# Mutating a minibinder against an anti-sigma factor antagonist

The target is an anti-sigma factor antagonist: MDLSVSSTEQGAVTVVHVAGEIDVYTAPLLREVLDKQVAAGRTSLVVDLEKVTFMDSTGLGVLVGRLKLVRGQNGALRIVSAQERILKVFKITGLDKVFHIYPTVDEAVEASDSNSV

The starting binder, and first baseline: GLVAVVRINGKEFRVPAEEAAEAFEDYLEAAEEAEDERLKEIYGKAAAFLPLAVEFKEEGDEDYEELVEELLEALFGDDEELEVDSVEIYEED

Modelled complex:
């Protein structure tokens, strides 16, 4: 029902912090923030889901679509989550084979630094 | 509204756009409860594919077909025992 999305920059990597519930009513906000980063030329993204309490197919769709978008611009989109429920969604759907998922923002940023353009 | 239908290993899955969120949760639950590893994979992949395909089509993105194709490859491309028999996305009155 409520979603908070903010971003910070750590070197060449933009970390998008997400908190709350991602559903049909809130996913457009996440999409807008990610699209804004890409439009500004920031295509090395880390999406931090540690404070996300719920995510359905609309949230997954935003993430998949934005992953394709940044890959087309030689970028990357990495996921941060250590929550068992969120990780289970990725594992059951098979999307854990599509995304690189890290337990912490620091680890995701470290991985991004080796691949930044 | 839009309806996505996929047939995997002879089993048909159908999701109208307005029911996509509910269908997603139903397929996830079915995958968790399945004792057969094959059924678990089929339900889990259906949970991802069908609602996402509907959402991509509704966005009207020029890259819709490419997104769906990449999703199909990512979810089903490495598994020789999972056969996608058909995929249809269409408007229903």
């Amino acid at each position: 029902m409520d979603l908070s999305v903010s971003s910070t920059e750590q070197g060449a990597v933009t970390v998008v912090h997400v908190a709350g519930e991602i559903d049909v009513y809130t996913a457009p906000l996440l999409r807008e923030v990610l699209d804004k980063q890409v439009a500004a030329g920031r295509t090395s993204l880390v999406v931090d889901l540690e404070k996300v309490t719920f995510m359905d197919s609309t949230g997954l769709g935003v993430l998949v679509g934005r992953l394709k978008l940044v890959r087309g611009q030689n970028g990357a989109l990495r996921i941060v989550s250590a929550q068992e429920r969120i990780l289970k969604v990725f594992k059951i759907t098979g999307l854990d084979k599509v995304f690189h998922i890290y337990p912490t923002v620091d680890e995701a940023v470290e991985a991004s630094d080796s691949n930044s353009v | 509204g839009l309806v996505a239908v996929v047939r995997i290993n002879g089993k048909e899955f159908r999701v109208p756009a307005e029911e996509a969120a509910e269908a997603f949760e139903d397929y996830l639950e079915a995958a968790e409860e399945a004792e057969d590893e094959r059924l678990k994979e089929i339900y889990g992949k259906a949970a991802a594919f069908l609602p996402l395909a509907v959402e991509f089509k509704e966005e009207g993105d020029e890259d819709y077909e490419e997104l769906v194709e990449e999703l199909l490859e990512a979810l089903f491309g490495d598994d020789e025992e999972l056969e996608v028999d058909s995929v249809e996305i269409y408007e229903e009155d």

All structures and binding effects here are computed predictions, not measurements.

What happens with F24L in the binder's first helix and D63W in a loop?

Result: The mutant ranks far lower. F24 rests against target D56, S57 and L60, while D63 only grazes target K68. The mutant cannot be placed reliably. Losing the aromatic ring is a plausible cause, but the mutations are not tested separately.

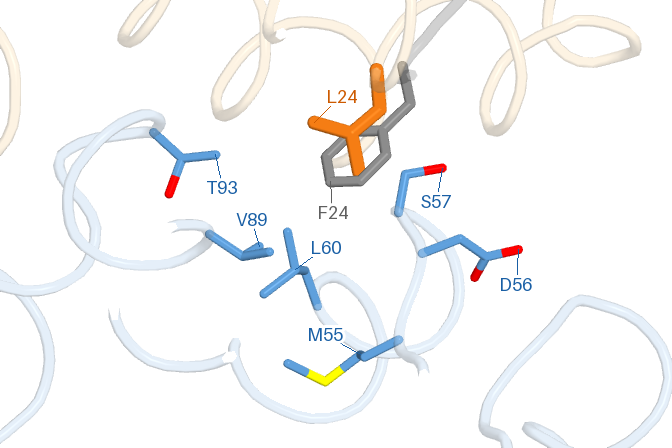
F24L, with the old side chain gray, the new one orange, and target residues including D56, S57 and L60 blue. The close-ups each come from a single predicted structure, whose polar contacts are dashed; a bond that most other predictions lack is treated as absent in the text.

How do two tyrosines fare, L28Y in helix 1 and A48Y in helix 2?

Result: They are predicted to be strongly deleterious. L28 meets target I92, and A48 sits against target T93 and L95. No dependable pose emerges, perhaps because this patch lacks room for the rings.

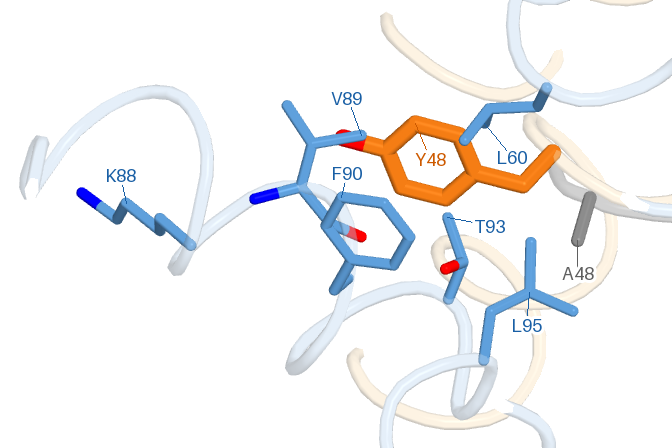
A48Y laid onto the earlier pose, near target V89, T93 and L95.

What about L28F with L71F in helix 3?

Result: This pair underperforms in silico. The original leucines contact target I92 and, faintly, target L95. Phenylalanine is also hydrophobic, so size or shape may be the problem, though the new pose is too uncertain to tell.

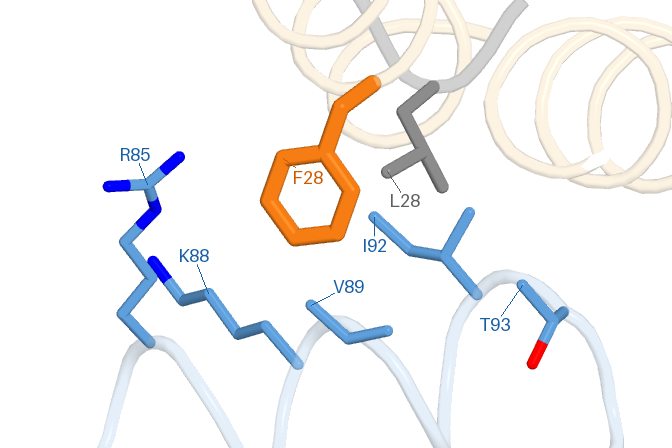
L28F near target K88, V89 and I92.

What do E25K in helix 1 and E59D in helix 2 do?

Result: They are predicted to be roughly neutral, and the baseline stays. E25 brushes target F54, whereas K25 has no stable partner. The shorter D59 gives up a salt bridge and scarcely reaches target R31, suggesting that this bridge is dispensable here.

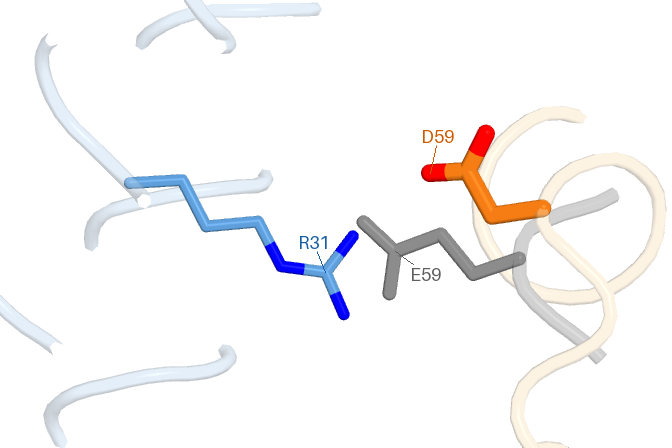
E59D beside target R31.

What if F24A and L52A place alanines in helices 1 and 2?

Result: The change is expected to hurt. F24 covers target D56, S57 and L60, and L52 lies against target L60 and G61. Trimming both removes neighboring hydrophobic surfaces, which may explain why no convincing pose remains.

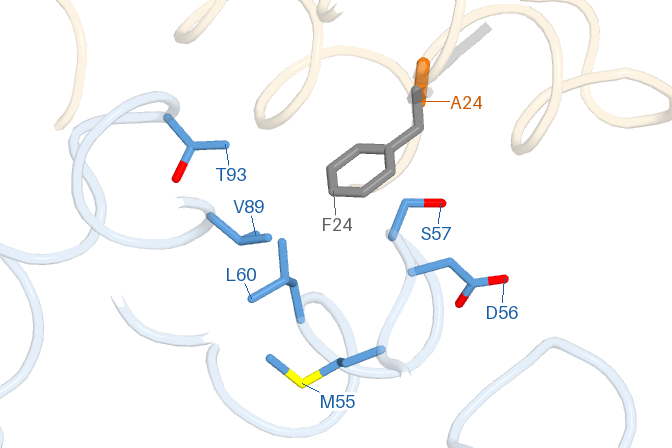
F24A laid onto the earlier pose, near target D56, S57 and L60.

How does L67N in helix 3 perform alone?

Result: It ranks lower. L67 leans on target K68, probably along the lysine's hydrocarbon stem. A polar asparagine would suit that role less well, although its contacts cannot be assigned with confidence.

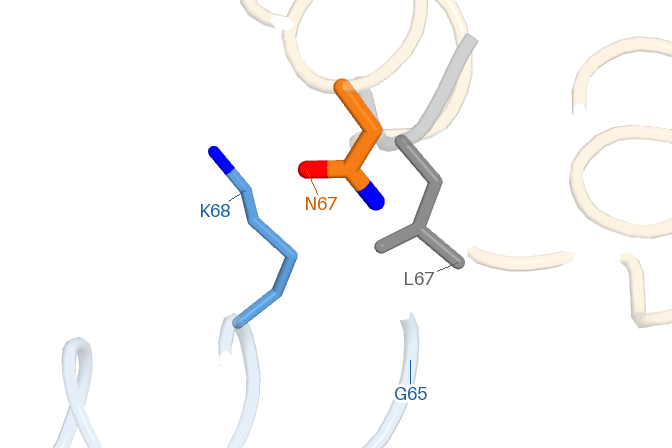
L67N near target G65 and K68.

What is the effect of E32S in helix 1?

Result: The mutation is predicted to be deleterious. E32 lies against target K88 and I92 and forms a salt bridge with the lysine. The mutant's pose is uncertain, but serine's lack of both charge and reach is a likely explanation.

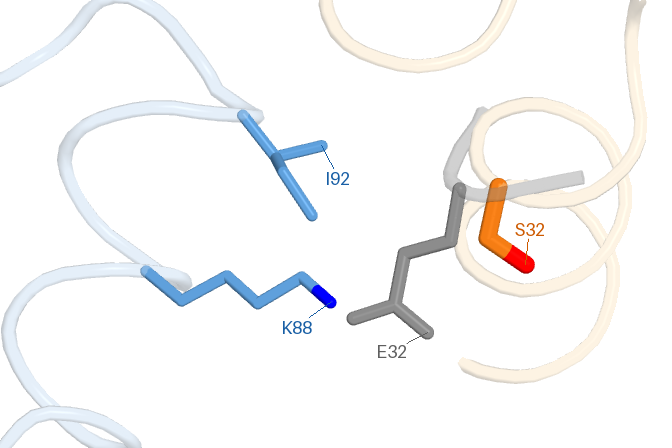
E32S near target K88 and I92.

What comes of A21N in helix 1 with D61M in a loop?

Result: The mutant ranks higher and becomes the baseline. Where A21 only skims target S57, N21 hydrogen-bonds to it and rests against target D56, an apparently good match for a small amide. Position 61 trades a faint contact with target R31 for faint ones with target G65 and R66. Binder E59 gains a salt bridge to target R66, while binder E55 leaves target T58. Either mutation could be responsible.

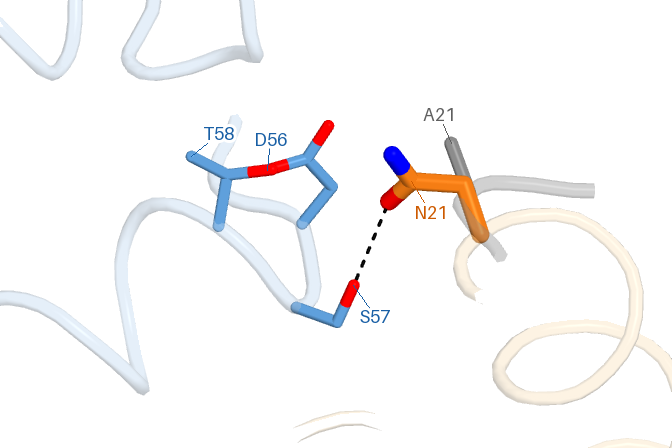
A21N near target D56, S57 and T58.

On this baseline, how does L67N fare alongside the loop mutation E81D?

Result: The pair is expected to hurt. N67 still touches target K68, and position 81 has no lasting contact in either form. Despite some new packing elsewhere, the binder loses contacts from A48 to target L95 and E59 to target R31, plus E66's salt bridge to target K68. Its earlier solo result makes L67N the likelier cause.

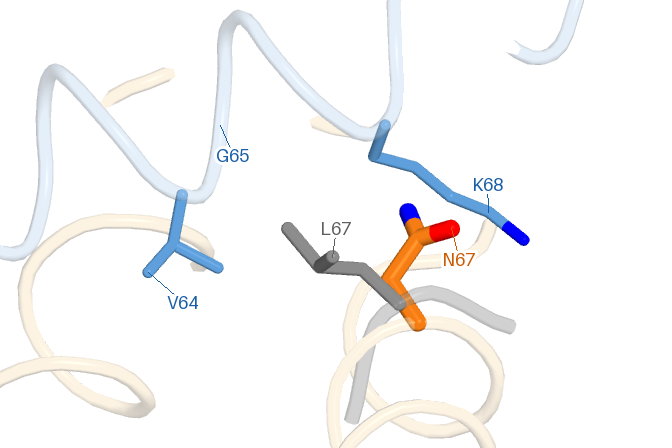
L67N near target V64, G65 and K68.

What follows from A48E in helix 2 and L75N in helix 3?

Result: The mutant underperforms badly in silico and has no reliable pose. In the starting design, these positions meet the target stretch from T93 to L95. Burying a charge or an amide there is probably costly.

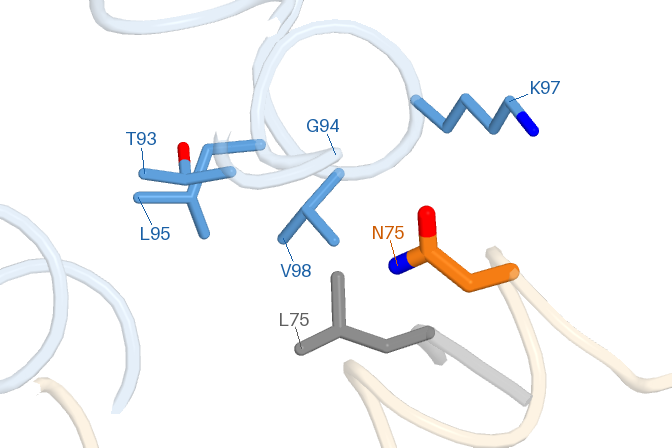
L75N near target G94, L95 and V98.

How about F24I combined with E59S?

Result: A large drop in rank follows. The mutations remove the ring beside target D56, S57 and L60 and the acid that bridges target R31 and R66. With the mutant's placement unresolved, either loss could matter.

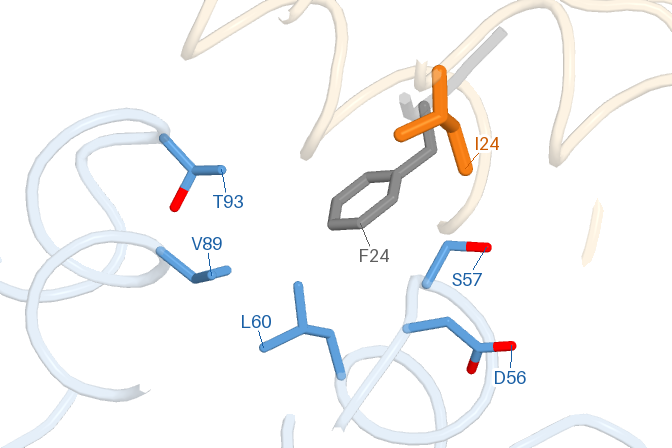
F24I laid onto the earlier pose, near target D56, S57 and L60.

What does A48V do by itself?

Result: It is predicted to be strongly deleterious, and no trustworthy pose is found. Alanine nestles against target T93 and L95. Valine is also nonpolar but bulkier and branched, so tight space is the likely constraint, consistent with the tyrosine and glutamate mutants.

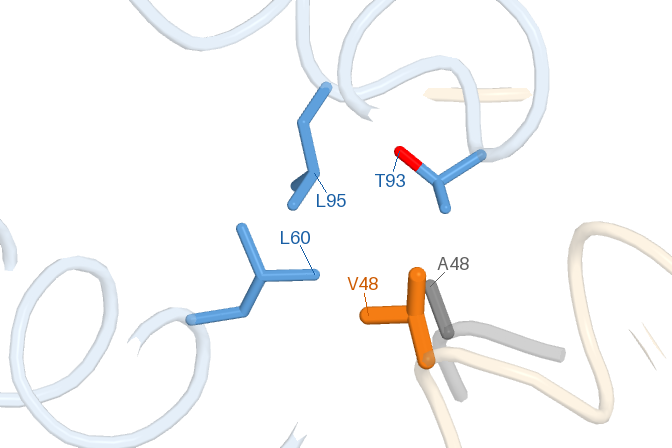
A48V near target L60, T93 and L95.

What happens with A20L in helix 1?

Result: The mutant outperforms the baseline in silico and replaces it. Alanine and leucine alike only graze target S57, so local contacts do not explain the gain. The effect may be indirect: binder E70 gains a salt bridge to target R71, and binder L71 settles against target V98.

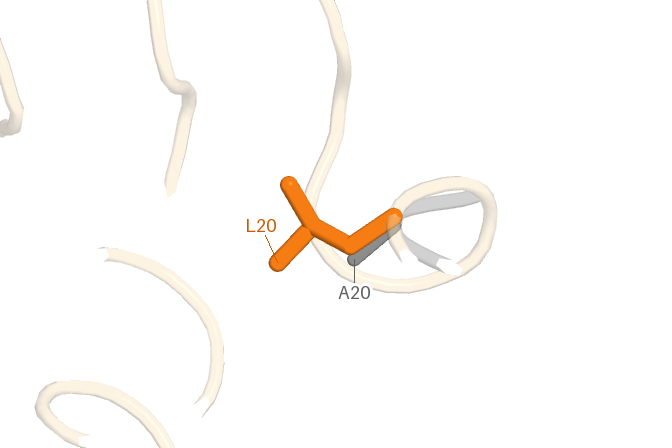
A20L, with no target residue close enough to be drawn.

How do K11I in strand 2 and L52A in helix 2 fare together?

Result: They are expected to help greatly, and both join the baseline. Position 11 has no stable target contact before or after. L52 by now only brushes target V64, whereas A52 fits against it. Binder F56 also gains contact with that valine, E55 meets target V62, and N21 hydrogen-bonds to the backbone of target S57. Meanwhile, F24 loses target V89 and T93, and binder P51 loses target L60.

A smaller residue may let helix 2 seat differently, though K11I could contribute. The earlier setback with L52A came on another baseline and included F24A.

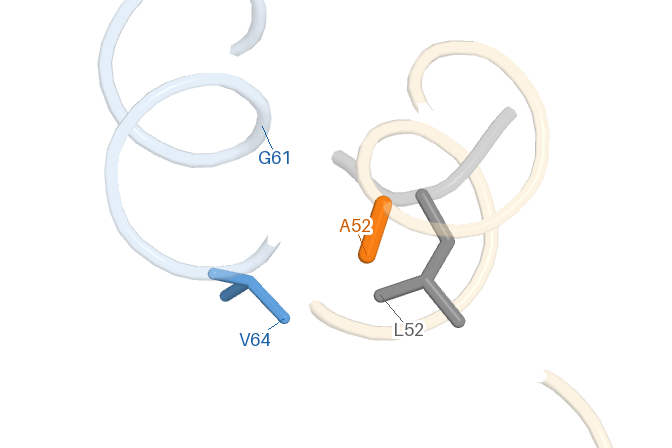
L52A near target G61 and V64.

What about K45Y in helix 2 with the loop mutation D63N?

Result: This mutant ranks far lower. K45 lightly touches target I92 and T93, Y45 only the latter, and position 63 has no steady partner either way. Binder M61 leaves target G65, and E59 trades packing against target R31 for a salt bridge to target R66. These modest changes do not readily explain the size of the drop.

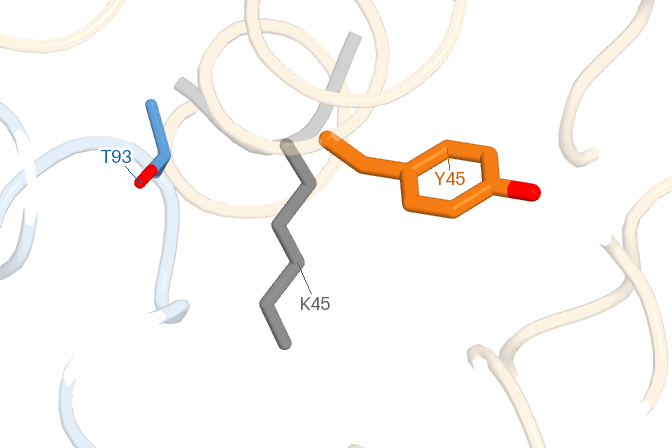
K45Y beside target T93.

What is the effect of E55K in helix 2 and M61L in the adjoining loop?

Result: The pair is expected to hurt considerably. E55 forms salt bridges with target R31 and R66 and lies against target G61 and V62. K55 instead meets target V24 and T58, while position 61 moves from target G65 to R31. The pose shifts, and N21 loses its hydrogen bonds to target D56 and the S57 backbone. Repulsion between lysine and the arginines is plausible, but M61L may share the blame.

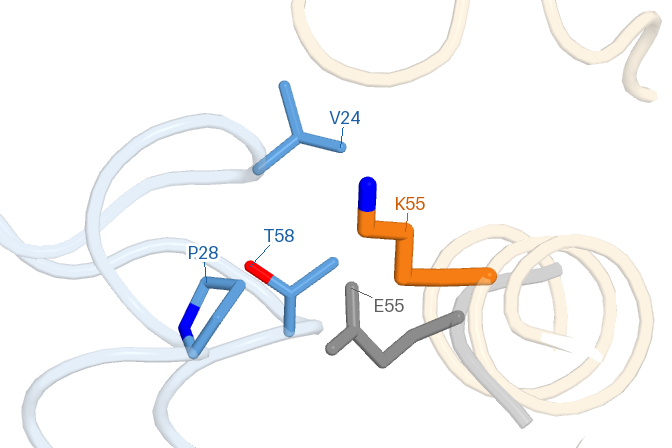
E55K near target V24, P28 and T58, with the old binder laid onto the new pose.

How does E25V in helix 1 perform?

Result: It underperforms in silico. Neither glutamate nor valine holds a stable target contact, so the interface offers no explanation.

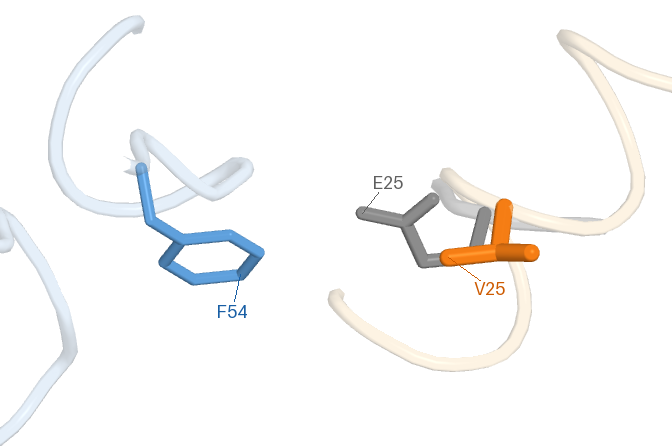
E25V with target F54.

What comes of K45Q in helix 2 and L67E in helix 3?

Result: The combination is predicted to be strongly deleterious. Q45 keeps only a light touch on target T93, and E67 replaces leucine's packing against target K68 with a salt bridge. Despite other new contacts, binder F56, E59 and M61 lose their packing against target V64, R31 and G65, respectively. A charge pair may be a poor substitute for leucine here, though K45Q could also matter.

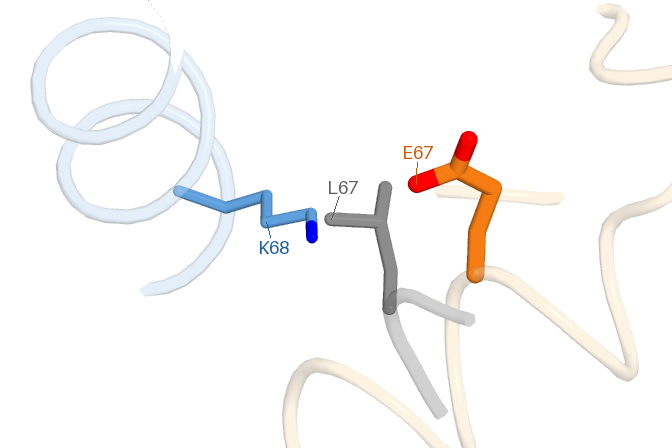
L67E beside target K68.

The best design overall carries K11I, A20L, A21N, L52A and D61M, and ranks far higher than the start, with a confidently predicted interface: GLVAVVRINGIEFRVPAEELNEAFEDYLEAAEEAEDERLKEIYGKAAAFLPAAVEFKEEGMEDYEELVEELLEALFGDDEELEVDSVEIYEED

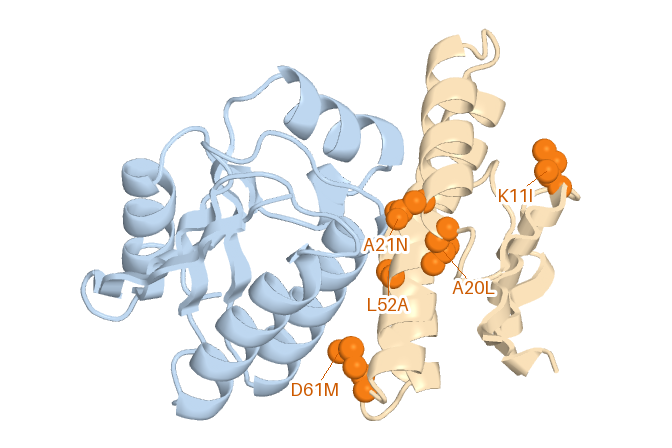
The final complex, with the target pale blue, the binder pale orange, and side chains that differ from the start as orange spheres.

What does this target want from a binder? The predictions favor a closely fitted nonpolar core: aromatic F24 against target D56, S57 and L60, L28 against target I92, and a small A48 against target T93 and L95. Binder A52, F56, M61, L67 and L71 cover the target helix around V64, G65 and K68, while binder L75 meets target V98.

Around that core, the predictions favor complementary polar groups. The amide of binder N21 hydrogen-bonds to target D56 and S57. The binder's acids face the target's bases: E32 pairs with K88, E55 with R31 and R66, E59 with R31, and E70 with K68.

Single mutations argue against enlarging binder A48, shortening E32 to serine, making L67 polar or putting valine at 25. Paired mutations suggest, less firmly, avoiding loss of the F24 ring, aromatics at 28 and a positive charge at 55. Positions with little direct contact, such as 20 and 25, can still change predicted binding.